A tyrosine on one of the target's helices offers a binder both a flat ring and a hydroxyl group. It sits among lysine, arginine and glutamine side chains, near a pair of strands joined by a short turn. The target is an excisionase from Pseudomonadota, possibly just one domain, and the binder is a helical miniprotein of 92 residues.

Target sequence: MKTSKEAVMLKWVKLNRYYELSGDTQDAFYSKKRKGIWREGNQFRTAADGVTWVNLEAVNSWAEKSKHIA

Starting binder sequence: SSPEEILKERFERLERLVEENPEDMRRIAKILEDGGGDPDTVLNVFKRQSKNPEIKKTVEEIQKILKENPELDPFEYVRRILEKLEEILERQ

The predicted pose of the binder on its target:
């Protein structure tokens, strides 16, 4: 292992792993998609088998650029 | 019939098809194991991985209704489908 952290930071994780890492919920994730806040190809992608993967780097970038409570 | 009523009827049909096709559903449920209950994921996996043409057709009709009526929320219907899948896995 190259580091004391997980040696490879996964860019793409399945939804259950995303929820575990982030604390996000099914309702909140679905809402962001339905409202167009998150889009296919950006924060998430659908694999050939239909499974959704989340791009953790894109999520972090989105959170950094979003307006925050002052 | 309103789009909401049609959606309900299609999900009820899907629920019956799920109960009638346990072997197909056991395979589907394994693919969904890490999917986290997202309605789009569940419908996409059913559409792409089911071997039952009626399941695929029913899912396509549901997806069309949801695309055309974005205010409709399938979350509770999909939750019921997932509960049926869990029941099927437990009967193994």

Nothing here is measured in a lab: the structures are predicted, and each effect is judged from the computed interface. At the start, the binder's second and third helices and the loop between them form most of that interface, while the beginning of its fifth helix meets the target's Tyr30. Every edit is made to the binder, and each variant is compared with the parent sequence, the best design up to that point.

What does D38E do in the loop before the third helix? Predicted affinity falls sharply. The binder's Asp38 rests against the target's Leu15 and Phe29 and forms a salt bridge with its Lys33, whereas the variant cannot be placed reliably. Glutamate keeps the charge but adds a methylene, so the reach of the side chain probably matters.

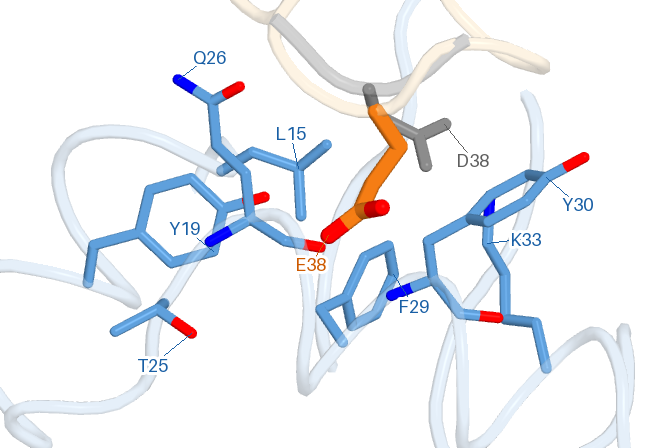
D38E overlaid on the parent pose near target Leu15, Phe29 and Lys33, with the old side chain gray, the new one orange and target residues blue. Throughout, dashed lines are the polar contacts of just the one model drawn; the text follows the consensus of the predictions, so the two can differ.

How does N44E fare in the third helix? Predicted binding is improved, and the edit is kept. Asparagine and glutamate both lie against the target's Gly50, while the binder's Pro74 and Phe75 lose contact with target Tyr30 and Asp27, respectively. The contacts do not explain the gain, though glutamate generally suits a helix better than asparagine.

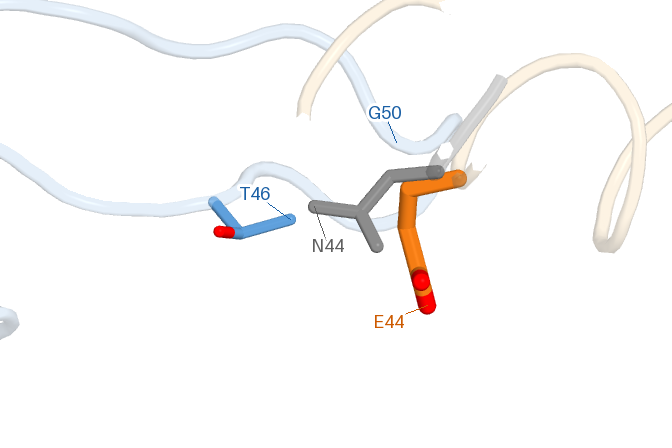
N44E with target Thr46 and Gly50.

What follows from I31Q in the second helix? The variant is predicted to bind much worse. The binder's Ile31 leans on the target's Asp49, but with glutamine no dependable arrangement emerges. A flexible polar side chain may be a poor substitute for compact hydrophobic packing here.

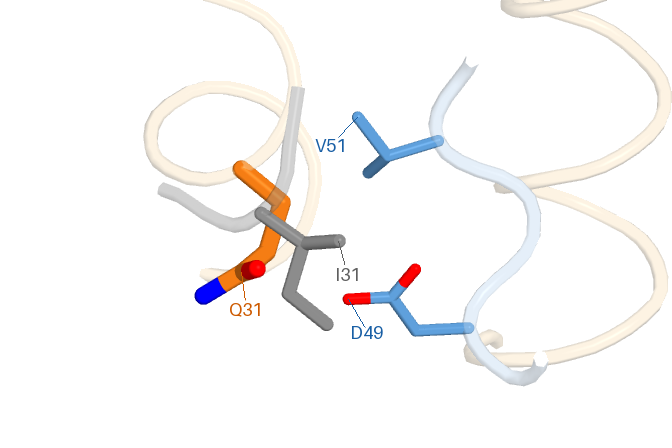
I31Q with target Asp49 and Val51.

And V42L, in the third helix? Predicted affinity rises, so this edit joins the parent sequence. Neither side chain consistently touches the target. Elsewhere, the binder's Asp40 and Pro74 settle against target Tyr30 and its Glu33 gains a backbone hydrogen bond to target Asn16, while its Gly37 loses one to Gln26. Leucine may act indirectly, by adjusting the binder's own packing.

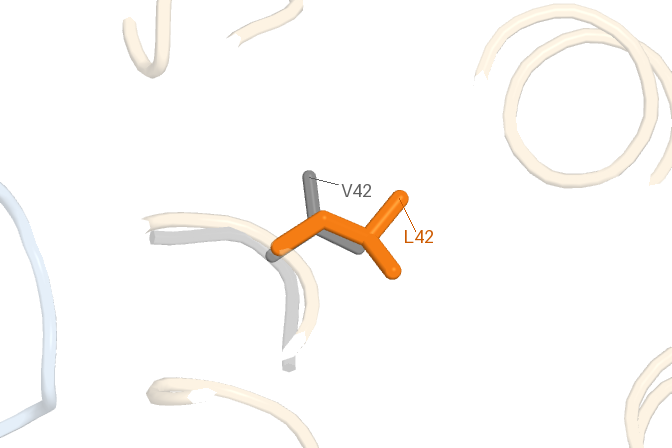
V42L, with no target residue close enough to draw.

What happens with R48Y, farther along that helix? It is predicted to destabilize the complex greatly. The binder's Arg48 hydrogen-bonds to the backbone of target Ala47 and Ala48, and the tyrosine variant has no trustworthy pose. Arginine's long, flexible chain and hydrogen-bond donors suit exposed backbone carbonyls, which a rigid ring probably cannot engage in the same way.

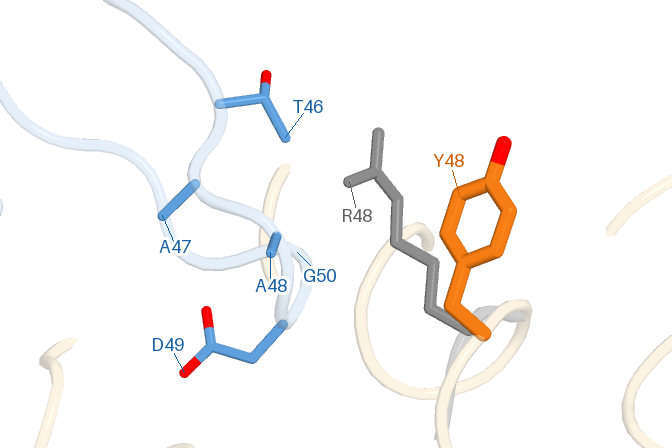
R48Y overlaid on the parent pose beside target Thr46 through Gly50.

What about G35M, at the end of the second helix? Predicted affinity decreases steeply. The binder's Gly35 only grazes the target's Leu15, and with methionine the placement becomes uncertain. Glycine may allow a close approach or a backbone bend that a larger residue prevents.

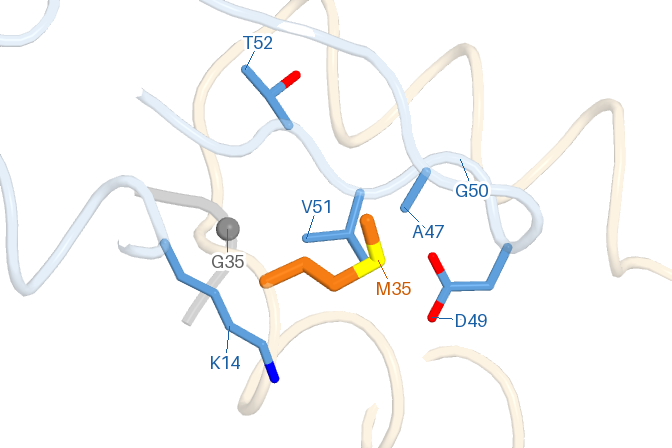
G35M overlaid on the parent pose with target Lys14, Val51 and Thr52.

How does P74D behave at the start of the fifth helix? Predicted binding is greatly reduced. The binder's Pro74 packs against target Tyr30, whereas aspartate hydrogen-bonds to it. The binder's Asp40 also loses its packing there, although its Asp34 gains a salt bridge to target Lys14. The tyrosine seems better served by proline's nonpolar ring than by a charged partner.

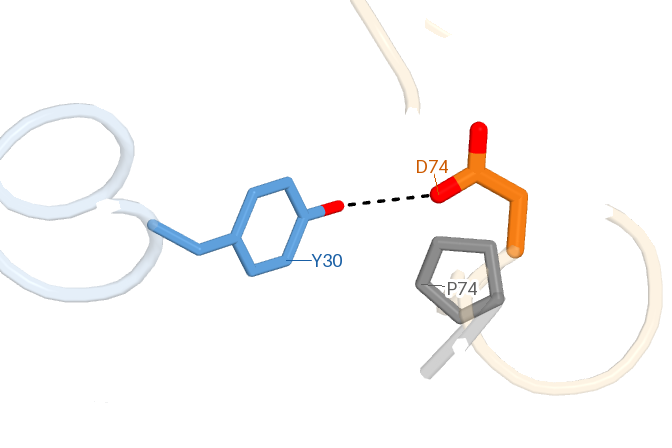
P74D with target Tyr30.

What does D38E do now that the parent sequence carries N44E+V42L? Predicted affinity again falls a long way. Aspartate's contacts with target Leu15, Phe29 and Lys33 give way to an unresolved pose. The same result in a second background strengthens the inference that this spot needs the shorter acid.

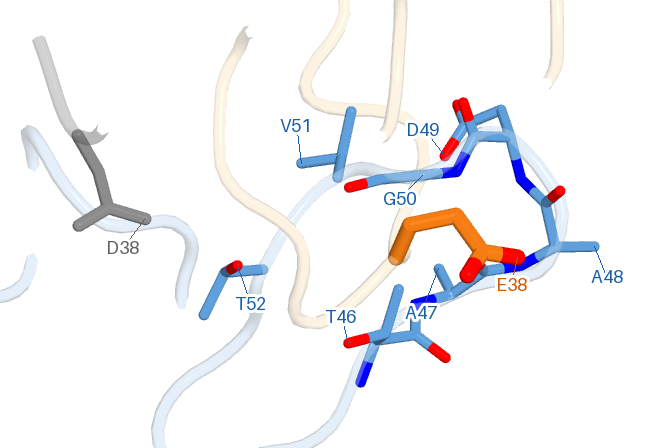
D38E overlaid on the parent pose, with target Thr46 through Thr52.

What comes of V45M in the third helix? This variant is predicted to bind far worse. The binder's Val45 fits against target Gly50 and Val51, while the methionine variant finds no convincing position. Glycine leaves the target's backbone exposed, and a short hydrophobic group probably covers it better than a long one.

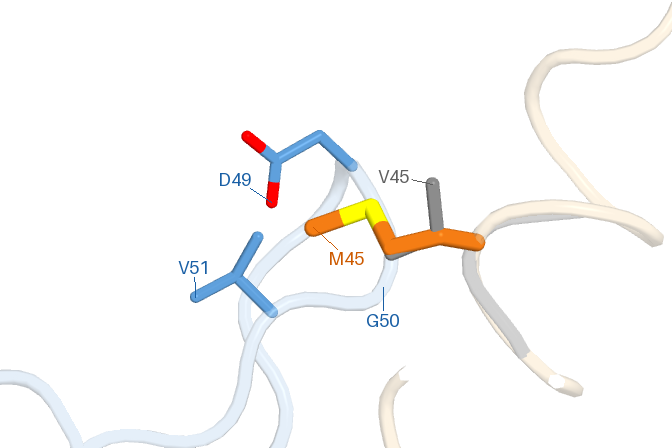
V45M overlaid on the parent pose near target Asp49, Gly50 and Val51.

How does the pair R48N+P74I perform? Predicted binding is severely reduced. In the parent sequence, Arg48 bonds to the backbone of target Ala47 and Ala48, and Pro74 rests on target Tyr30. The variant's pose is too uncertain to read. Asparagine may lack the reach and isoleucine the shape, but their effects cannot be separated.

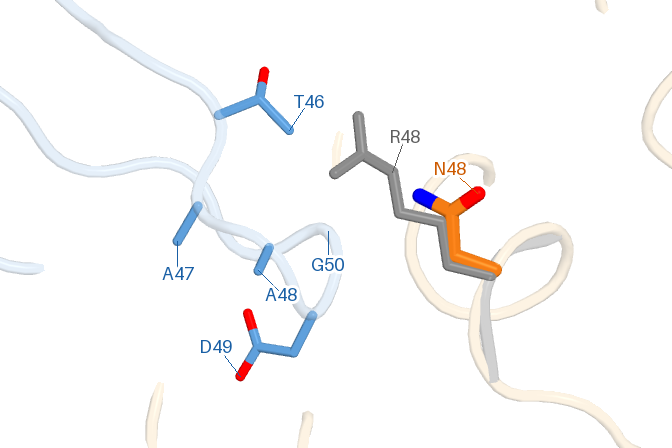
R48N overlaid on the parent pose beside target Thr46 through Gly50.

What is the effect of F75Y in the fifth helix? Predicted affinity decreases. The binder's Phe75 packs against target Gln26, Asp27 and Tyr30. Tyrosine hydrogen-bonds to the first two and still packs on Gln26 and Tyr30. However, the binder's Asp38 loses target Phe29 and its Asp40 loses Tyr30. Accommodating the hydroxyl may shift the binder enough to outweigh the new polar contacts here and elsewhere.

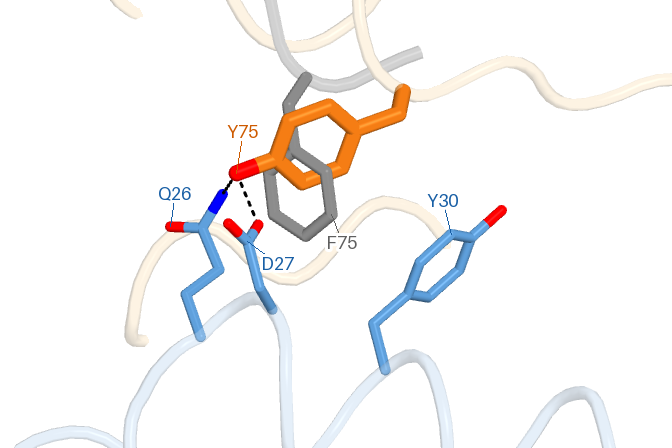
F75Y with target Gln26, Asp27 and Tyr30.

Where does G37T+E86K lead? The pair is predicted to stabilize the complex, and both edits are carried forward. The binder's Gly37, in the loop, merely brushes target Gln26. Threonine hydrogen-bonds to that residue and makes a backbone hydrogen bond with target Tyr19, replacing bonds from the binder's Gly36. The binder's Gly35 now pairs with the backbone of target Leu15 and Asn16, and its Asp34 forms a salt bridge with Lys14.

Binder position 86, in the fifth helix, has no lasting target contact before or after. A better-seated loop is a plausible explanation, but neither edit is tested alone.

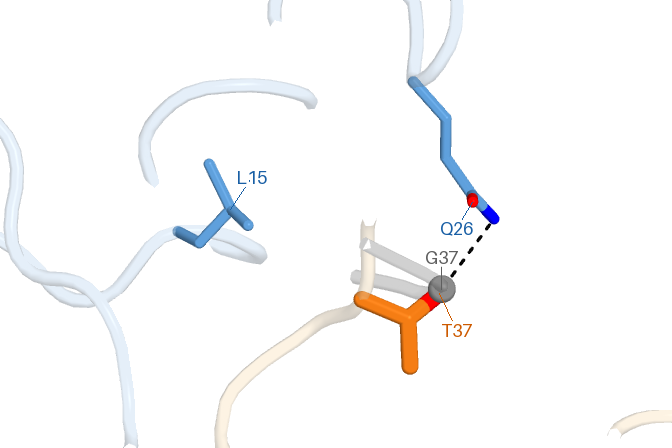
G37T with target Leu15 and Gln26.

What results from P39K+L66M, in the third and fourth helices? Predicted affinity falls heavily. The binder's Pro39 lies against target Tyr30 and its Leu66 makes a backbone hydrogen bond with Arg34, but the variant yields no reliable complex. Lysine removes a rigid ring and brings positive charge near the target's Lys33 and Arg34, which could be costly, though either edit may be responsible.

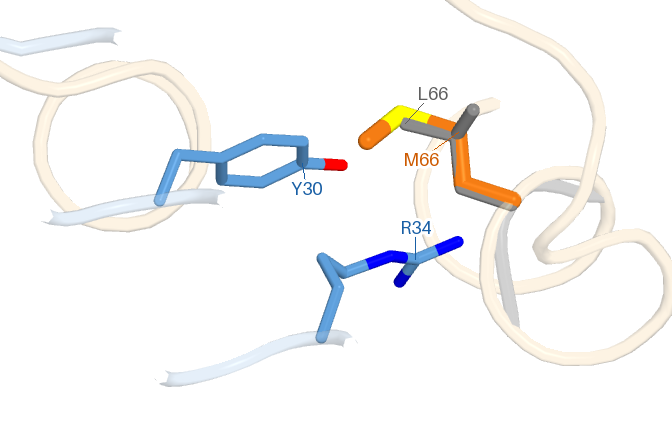
L66M overlaid on the parent pose near target Tyr30 and Arg34.

What does F75N make of the fifth helix position? Predicted binding is essentially unchanged, and the parent sequence keeps phenylalanine. Asparagine trades packing on target Gln26, Asp27 and Tyr30 for hydrogen bonds to the first two, and the binder's Pro39 gains contact with Gln26. The ring appears dispensable. Since tyrosine bonds to the same residues, its penalty may reflect bulk more than polarity.

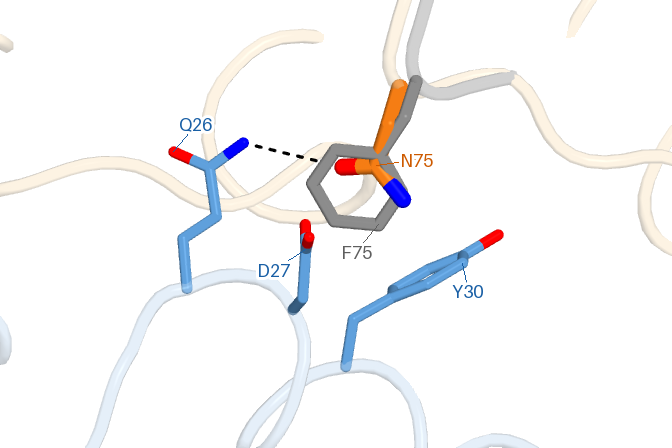
F75N with target Gln26, Asp27 and Tyr30.

How does I31W turn out in the second helix? It is predicted to bind much worse. The binder's Ile31 now only skims target Val51, while tryptophan presses against both Asp49 and Val51. Meanwhile, the binder's Thr41 loses its packing on target Val51, its Gln49 on Asp49 and its Asp40 on Lys33. The large ring may displace its neighbors. Together with I31Q, this suggests that both size and hydrophobicity count.

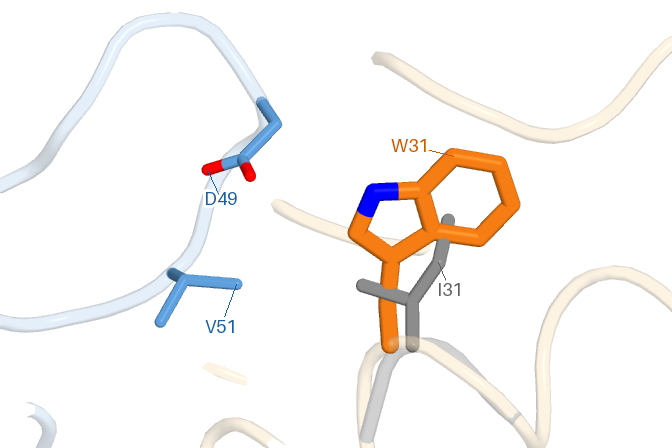
I31W with target Asp49 and Val51.

What does T41D bring to the third helix? Predicted affinity decreases greatly. The binder's Thr41 packs against target Val51 and Thr52 and hydrogen-bonds to the latter. Aspartate touches Leu15 and Val51 and bonds to the backbone of Thr52. The binder's Gly35 loses its backbone pairing, and its Asp34 loses the salt bridge. A charge among these hydrophobic side chains probably unsettles the neighboring contacts.

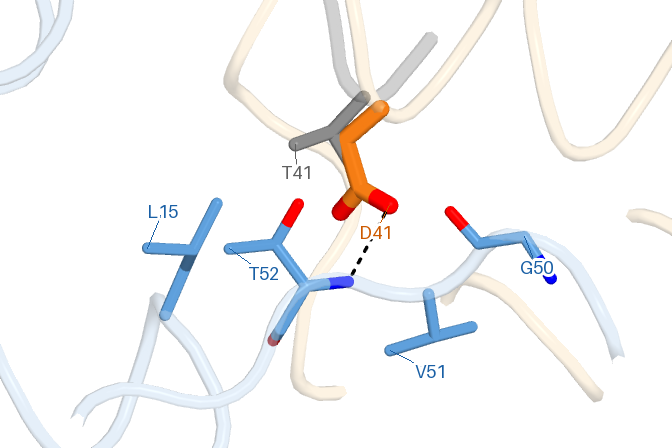
T41D with target Leu15, Gly50, Val51 and Thr52.

The best design overall carries G37T+V42L+N44E+E86K. It has a confidently modelled interface and is predicted to bind far better than the starting design.

Final binder sequence: SSPEEILKERFERLERLVEENPEDMRRIAKILEDGGTDPDTLLEVFKRQSKNPEIKKTVEEIQKILKENPELDPFEYVRRILEKLKEILERQ

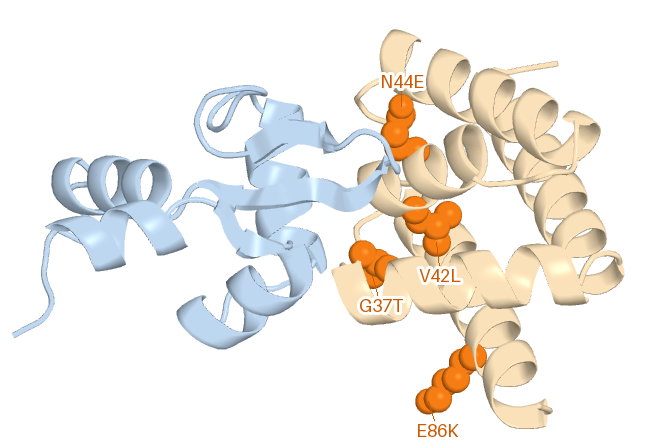
The final complex, with the target pale blue, the binder pale orange and side chains that differ from the start as orange spheres.

For this target, the predictions favor a closely fitting binder with mostly compact side chains. In the binder, keep glycine at 35 against the backbone of target Leu15 and Asn16, and aspartate at 38 between Leu15, Phe29 and Lys33. Threonine at 41 and valine at 45 suit the target's Gly50 to Thr52 stretch, with isoleucine at 31 alongside and arginine at 48 reaching the backbone of Ala47 and Ala48. Target Tyr30 is covered by prolines at binder positions 39 and 74, with firmer evidence for 74. Position 75 accepts phenylalanine or asparagine.

The predictions also favor leucine at 42, glutamate at 44, and threonine at 37 together with lysine at 86. They argue against lengthening the acid at 38, adding bulk at 31, 35, 45 or 75, putting glutamine at 31 or tyrosine at 48, and placing aspartate at 41 or 74. A new hydrogen bond or a larger contact can come at the cost of the fit around it.